# Shaping a nanobody against a Pontibacter DUF4923 protein

The nanobody covers a largely hydrophobic surface on a DUF4923 family protein from Pontibacter. Loops form most of this patch, strands add nonpolar side chains, and several acidic residues lie among them.

Target sequence: MKKLKFLSYLIATLLMVTTVSCDDDDDDALPNNTSLLTASEWTGDKVYFQGMDVTNNPLSPIDVKSVKITFKSDGTYSGQIEGVSKSGTWEFNQTETQIIMDKDTNDELIADIKRLTSTEFWAEGDFAGVGEDVEIRFVH

Starting nanobody: EVQLVESGGGLVQAGGSLGLSCSASGLNFLFFVMGWYRQAPGKQREFVARITSSGSTEYADTVKGRFTISRDNAKNTVYLQMNSLKPEDTAVYYCSSDFLDVKQYWGQGTLVTVSS

A model of the two together, with the target as the first chain:
Amino acid sequence: MKKLKFLSYLIATLLMVTTVSCDDDDDDALPNNTSLLTASEWTGDKVYFQGMDVTNNPLSPIDVKSVKITFKSDGTYSGQIEGVSKSGTWEFNQTETQIIMDKDTNDELIADIKRLTSTEFWAEGDFAGVGEDVEIRFVH
Amino acid sequence: EVQLVESGGGLVQAGGSLGLSCSASGLNFLFFVMGWYRQAPGKQREFVARITSSGSTEYADTVKGRFTISRDNAKNTVYLQMNSLKPEDTAVYYCSSDFLDVKQYWGQGTLVTVSS
Repeated sequence: MKKLKFLSYLIATLLMVTTVSCDDDDDDALPNNTSLLTASEWTGDKVYFQGMDVTNNPLSPIDVKSVKITFKSDGTYSGQIEGVSKSGTWEFNQTETQIIMDKDTNDELIADIKRLTSTEFWAEGDFAGVGEDVEIRFVH
Repeated sequence: EVQLVESGGGLVQAGGSLGLSCSASGLNFLFFVMGWYRQAPGKQREFVARITSSGSTEYADTVKGRFTISRDNAKNTVYLQMNSLKPEDTAVYYCSSDFLDVKQYWGQGTLVTVSS
């Protein structure tokens, strides 16, 4: 498991939200987490640290609105932050509560999915690579 | 492990210019506010300049208009261009990285001597 996290700033993700419940009376019409995640490009909106909104803090870790990321159903992603482009692979863990970016590489990042809906995607992880979790919230 | 390595220090005449650089490794550079501090002999370390990943800058009043901080996010490097140098700018200059005042890392410093 590598600690170099070039992808940590490209992967802001997410609480697995079981907003699509296992309710047998309507399952053909229900979106799944893959379709929600891959529907369109996500744009960063807010950063939280230890429960506090730090988006506009002068010491905020990033300009979160510069973060764009697109996930594709073939298990690839592409994105950029501050003009730096990156691509790689993504997958959910078995319970779809985490997203695993660039699995089995030096840049592997595992983030907890805090929310995933048709318009919001929230993820928490060690994006800075220094043992401190931040939550990044995306919209589209 | 986080490493910050400064370079570019040296001896320069008053009124001259000098460029410092600091190469960072072991961290995700875009998540850090990068900065420069300095410590003159017998004095406390003082703030010089800092820059966010998006390019927002702040300077100490004593260096405004003379020093420029910049960063290259693709190279994990922060720079300090020092112009119109004065003997009072003589100090060891330290690169810093800061994550929300929770994690702070320092380089070992590079000496700048400004002679009259």

At the outset, the binder's CDR1 loop sets Phe31 against target Ile62, Phe127, Ala128 and Ile136. From CDR3, Phe99 meets target Phe49, Ala128, Glu132 and Val134. All structures and effects on binding described here are computed, not measured. Each mutant is built on the best design so far and compared with it.

## 1. Val102Ile

Predicted binding is about the same, so valine stays. This CDR3 valine touches target Phe49 and Glu132, whereas isoleucine keeps only Phe49. Binder Phe99 also loses touch with that ring, at no evident cost.

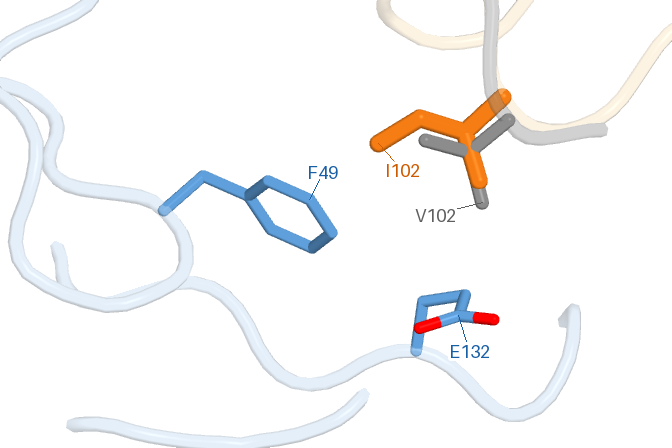
Val102Ile beside target Phe49 and Glu132, with the old side chain gray, the new one orange and target residues blue. These views use one predicted model apiece and draw its polar contacts as dashes; some don't hold up in repeat predictions, and the text doesn't count them.

## 2. Val33Trp

The mutant comes out ahead in the prediction and becomes the best design so far. Valine in this CDR1 position reaches only target Leu59. Tryptophan lies against both Leu59 and Pro61 and hydrogen-bonds to the Leu59 backbone. Its indole probably suits this target loop by combining a broad nonpolar face with an NH donor.

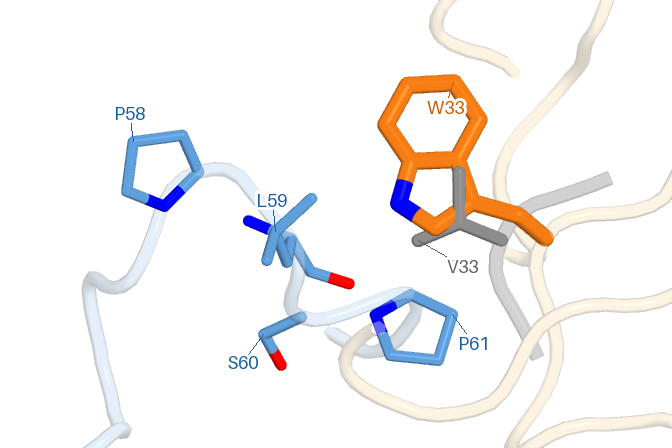
Val33Trp with the target stretch from Pro58 to Pro61.

## 3. Ser56Arg and Asp101Glu

Together these give a better predicted binder, and both are kept. In CDR2, Ser56 has no lasting contact, while the longer arginine hydrogen-bonds to the backbone of target Pro58. In CDR3, Glu101 touches target Leu59 as aspartate does. The new bond is a plausible source of the gain, but neither change is tested alone.

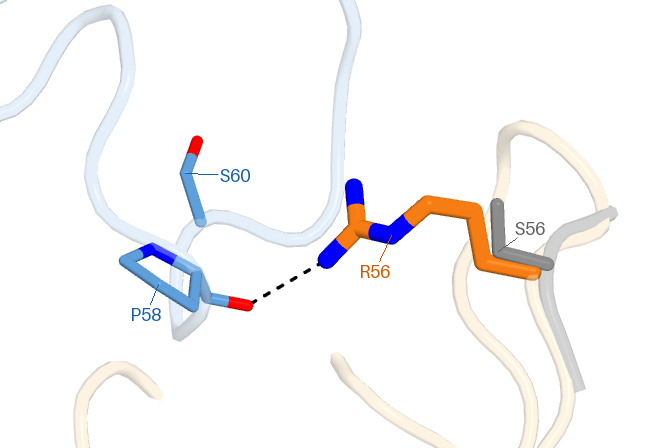
Ser56Arg near target Pro58 and Ser60.

## 4. Asn28Val

This change comes out behind in the prediction and is dropped. Both CDR1 residues form a backbone-to-backbone hydrogen bond with target Ala128, but the asparagine side chain also bonds to the backbone of target Phe127. Valine offers only nonpolar contact there, apparently an inadequate substitute.

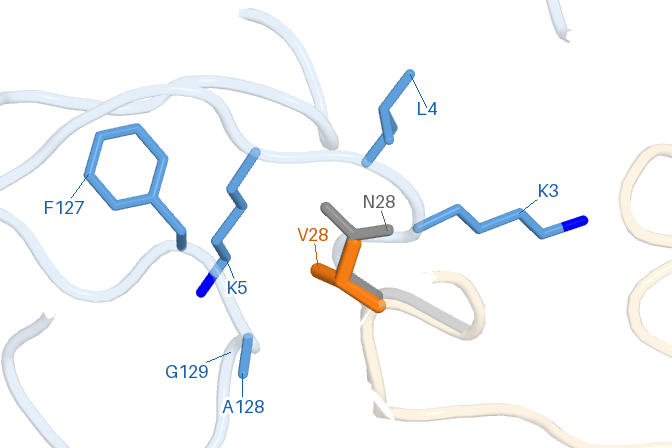
Asn28Val with target Phe127, Ala128 and Gly129.

## 5. Gly26Ser and Phe99Lys

The result is a far poorer predicted binder, and neither change survives. Beforehand, Gly26 in CDR1 only grazes target Gly129, while Phe99 occupies a mostly hydrophobic site. The mutant cannot be placed reliably on the target, so its contacts are unknown. Burying a charged lysine could be costly, although the serine may also contribute.

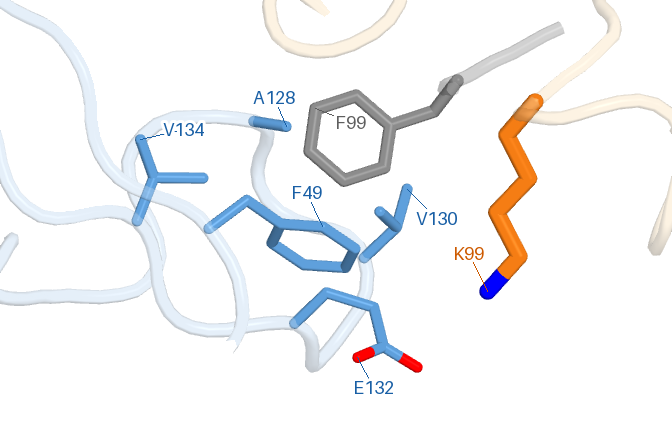
Phe99Lys, laid onto the earlier design's pose, among target Phe49, Ala128, Val130, Glu132 and Val134.

## 6. Ser53Gly

Glycine makes a poorer predicted binder, so this mutant is set aside. The CDR2 backbone still bonds to target Pro61, but the serine hydroxyl's bond to that residue disappears, as does its contact with binder Trp33. These losses seem to outweigh a new backbone bond from binder Ser54 to Pro61 and contact between binder Leu30 and target Glu82.

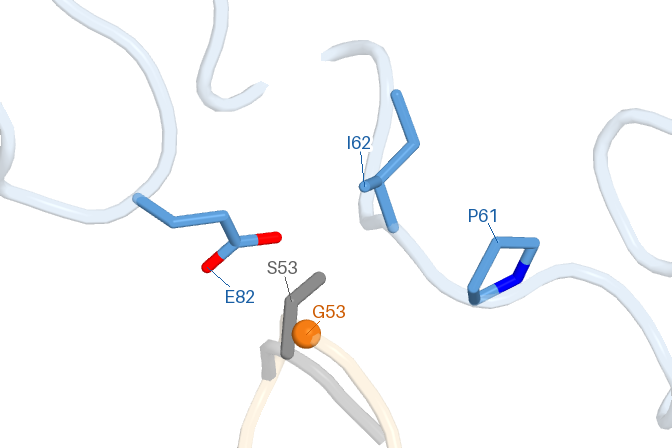
Ser53Gly beside target Pro61, Ile62 and Glu82.

## 7. Phe32Trp and Ser54Asn

The pair falls far behind in the prediction and is discarded. In CDR1, Trp32 keeps contact with target Val130 and trades packing against Ala128 for a bond to its backbone. In CDR2, Asn54 rests against target Asp63, which serine only brushes. Binder Val102 and Lys103 both lose target Glu132, hinting at a disturbed CDR3 fit that cannot be assigned to either change.

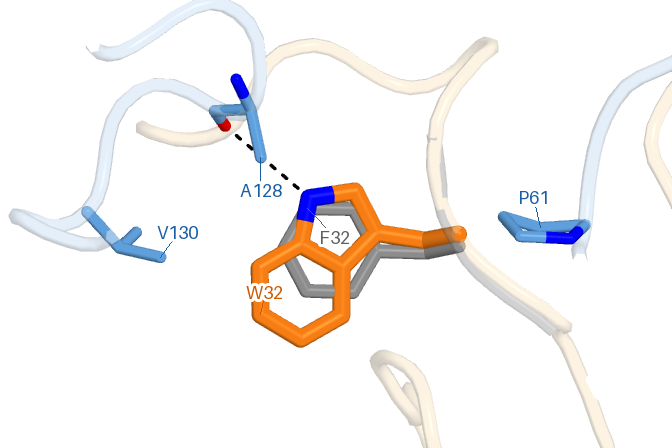
Phe32Trp with target Pro61, Ala128 and Val130.

## 8. Phe31Leu and Ser54Asp

This mutant is a much poorer predicted binder and is not kept. The smaller Leu31 retains target Ile62, Phe127 and Ala128 but no longer reaches Ile136. Asp54 bonds to the backbone of target Asp63, yet brings negative charge close to target Glu82. Looser packing and charge repulsion may both play a part.

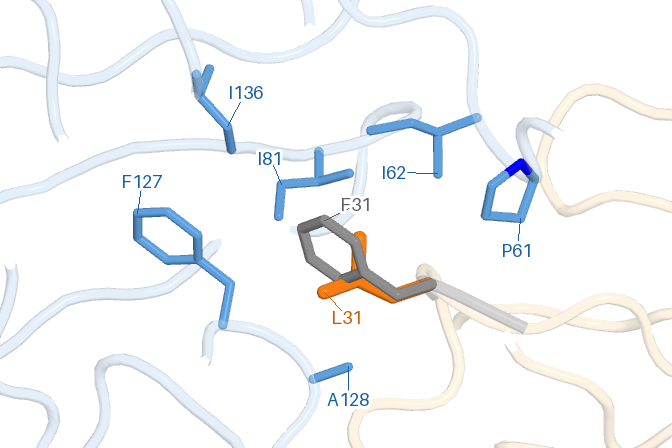
Phe31Leu among target Ile62, Phe127, Ala128 and Ile136.

## 9. Thr52Ser, Ser53Gly and Leu100Met

The prediction puts this combination ahead, and all three changes carry forward. In CDR3, flexible Met100 adds target Val54 to the leucine's contacts with Phe49 and Leu59. In CDR2, Ser52 touches target Pro61 as threonine does. Gly53 again gives up the hydroxyl bond while binder Ser54 gains a backbone bond to Pro61; elsewhere, binder Phe31 loses target Ile136.

Since Ser53Gly alone is unfavorable, one or both accompanying changes presumably compensate for it or alter its effect.

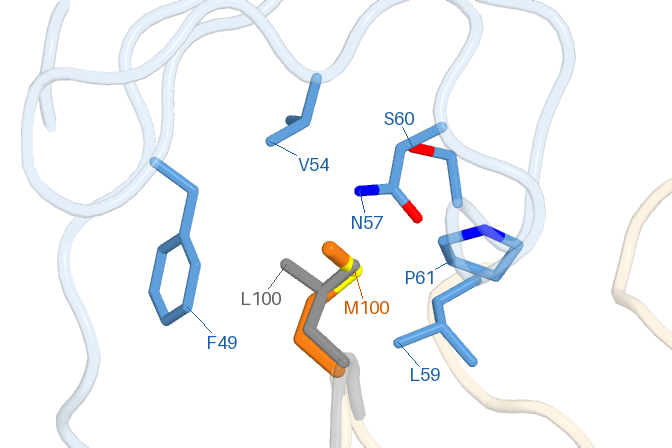
Leu100Met with target Phe49, Val54 and Leu59.

## 10. Phe32Ile

The two designs come out roughly level in the prediction, and phenylalanine remains. Its ring rests on target Ala128 and Val130, whereas isoleucine merely skims Pro61 and Val130. Binder Phe99 picks up contact with Val130, which may offset the lost packing.

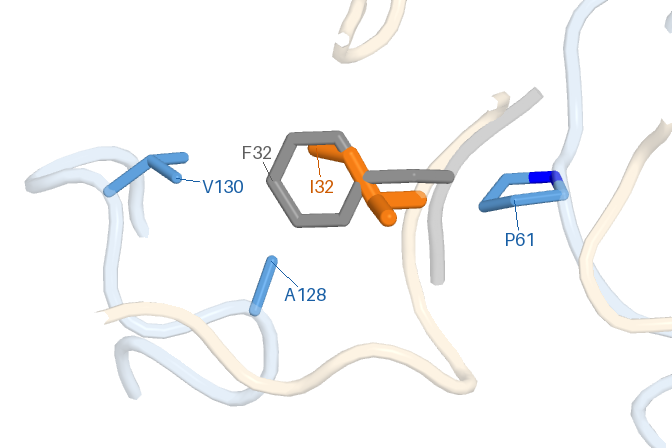
Phe32Ile near target Pro61, Ala128 and Val130.

## 11. Trp33Thr

Threonine leaves the design far behind in the prediction, so tryptophan stays. The short side chain makes no stable contact, giving up the hydrogen bond and packing at target Leu59 and Pro61. Binder Leu30, Phe31 and Ser52 lose contacts too, suggesting that the indole helps seat both CDR1 and CDR2.

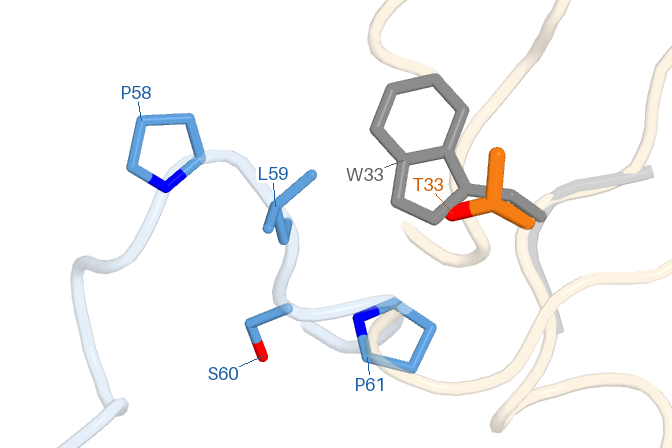
Trp33Thr with the target stretch from Pro58 to Pro61.

## 12. Val102Ala

Predicted binding hardly moves, and valine is retained. Alanine keeps contact with target Phe49 and loses Glu132, just as isoleucine does. With both smaller and larger replacements tolerated, the Glu132 contact from this position appears dispensable.

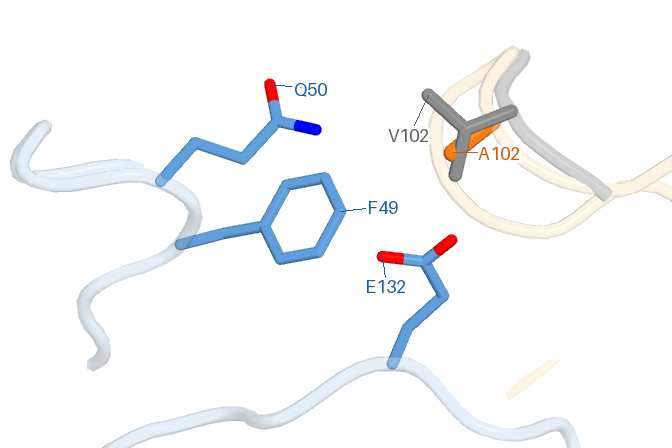
Val102Ala beside target Phe49, Gln50 and Glu132.

## 13. Phe99Leu

The mutant is neither clearly ahead nor behind in the prediction, so Phe99 stays. Leucine holds target Phe49 and Glu132 but loses Ala128 and Val134. Meanwhile, binder Phe31 regains target Ile136 and binder Met100 reaches target Asn57. A smaller hydrophobic residue seems adequate, perhaps because its neighbors adjust.

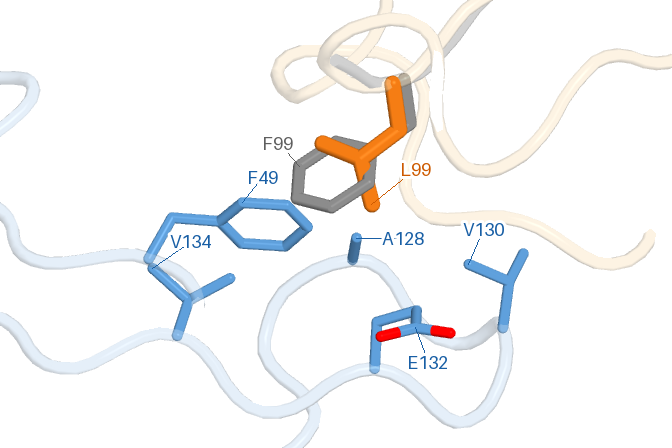
Phe99Leu among target Phe49, Ala128, Glu132 and Val134.

## 14. Phe32His

Histidine gives a better predicted binder, which becomes the best design so far. It preserves contact with target Val130 and replaces packing against Ala128 with a hydrogen bond to that backbone. Binder Phe31 regains target Ile136, and binder Phe99 adds Val130.

A compact polar ring may supply the bond without disturbing its neighbors. Tryptophan also forms this bond in a mutant that fares badly, so the bond alone is no guarantee.

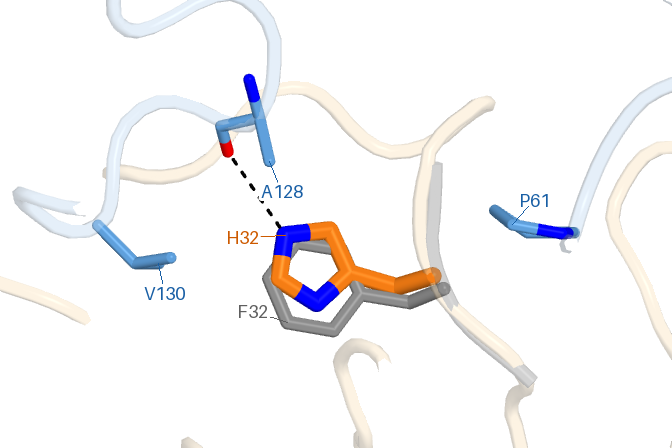
Phe32His with target Pro61, Ala128 and Val130.

## 15. Phe99Trp

This change comes out far behind in the prediction and is rejected. Tryptophan keeps the phenylalanine's other partners but loses target Phe49. Binder Met100 also loses Phe49, and binder His32 parts from target Val130. Given that leucine is tolerated, excess bulk is a likely cause.

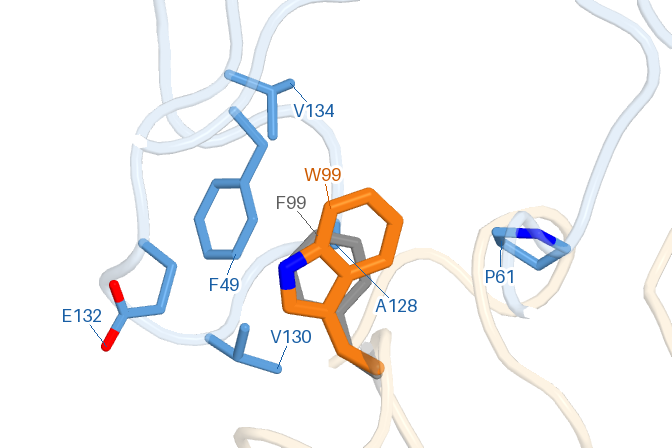
Phe99Trp among target Phe49, Ala128, Val130, Glu132 and Val134.

## 16. His32Phe and Met100Gly

A far poorer predicted binder results, and both changes are dropped. Restoring Phe32 removes the bond to target Ala128. Gly100 has no side chain to cover target Phe49, Val54 and Leu59, and binder Lys103 loses target Val130. The reversal at position 32 undoes a known gain, and the missing methionine probably deepens the loss.

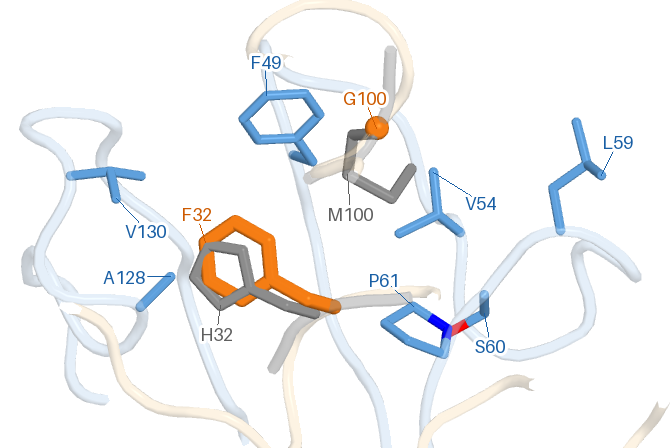
His32Phe and Met100Gly with target Phe49, Val54, Leu59, Ala128 and Val130.

## 17. Gly53Trp

The prediction places this mutant far behind, so glycine stays. Tryptophan preserves the backbone bond to target Pro61 and adds contact with Ile81, Glu82 and Val84. However, binder Leu30 loses target Glu82 and Val84 while gaining Ile62, and binder His32 loses target Val130. The large ring seems to compete for surface that CDR1 already covers.

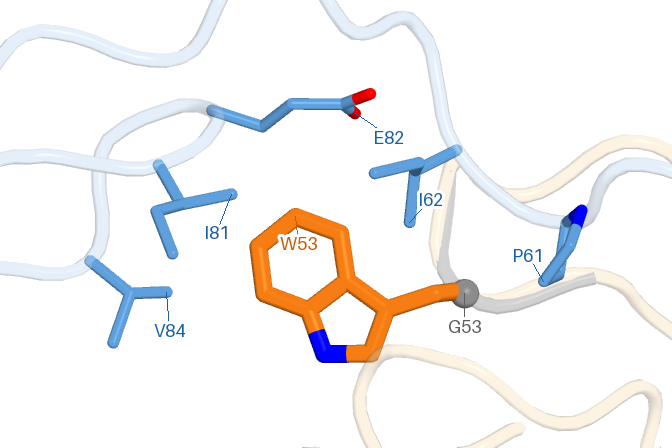
Gly53Trp, with the old binder laid onto the new pose, near target Pro61, Ile81, Glu82 and Val84.

## 18. Phe31Leu, Trp33Phe and Ser52Trp

These changes make a much poorer predicted binder, and none is kept. Leu31 gains target Pro61 but loses Ile81 and Ile136. Phe33 still touches target Leu59, without the hydrogen bond or the Pro61 contact. Trp52 bonds to the backbone of target Pro58 and Ser60, while binder Arg56 loses its own bond to Ser60. Weakened CDR1 anchoring may outweigh the new bonds, though the individual effects cannot be separated.

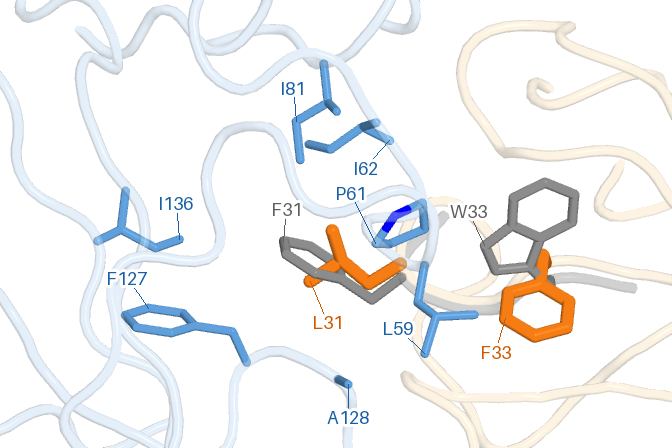
Phe31Leu and Trp33Phe with target Leu59, Pro61, Ile62, Ile81, Phe127 and Ile136.

## What this target wants from a binder

The best design overall is mutant 14, a far better predicted binder than the starting nanobody. It carries Phe32His, Val33Trp, Thr52Ser, Ser53Gly, Ser56Arg, Leu100Met and Asp101Glu.

Final sequence: EVQLVESGGGLVQAGGSLGLSCSASGLNFLFHWMGWYRQAPGKQREFVARISGSGRTEYADTVKGRFTISRDNAKNTVYLQMNSLKPEDTAVYYCSSDFMEVKQYWGQGTLVTVSS

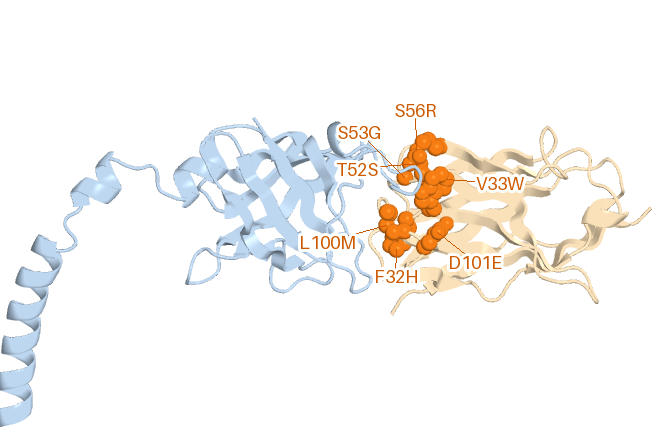
The final complex, with the target pale blue, the binder pale orange and side chains that differ from the start as orange spheres.

The predictions favor hydrophobic packing combined with hydrogen bonds to the backbone of the target's loops. The clearest cases are in CDR1: Trp33 at target Leu59 and Pro61, His32 at target Ala128, and Asn28 at target Phe127. Binder Phe31 and Met100 cover nonpolar surface and Arg56 reaches more backbone, although their support comes only from combined changes. Position 99 does best with a hydrophobic residue such as phenylalanine or leucine, while position 102 accepts alanine, valine or isoleucine.

The predictions disfavor a small residue at binder position 33, loss of the polar side chain at 28, and tryptophan at 53 or 99. With less certainty, they also argue against leucine at 31, lysine at 99, glycine at 100 and an acidic residue at 54, near target Glu82. Added bulk appears to pay where it reaches free surface and leaves neighboring contacts in place.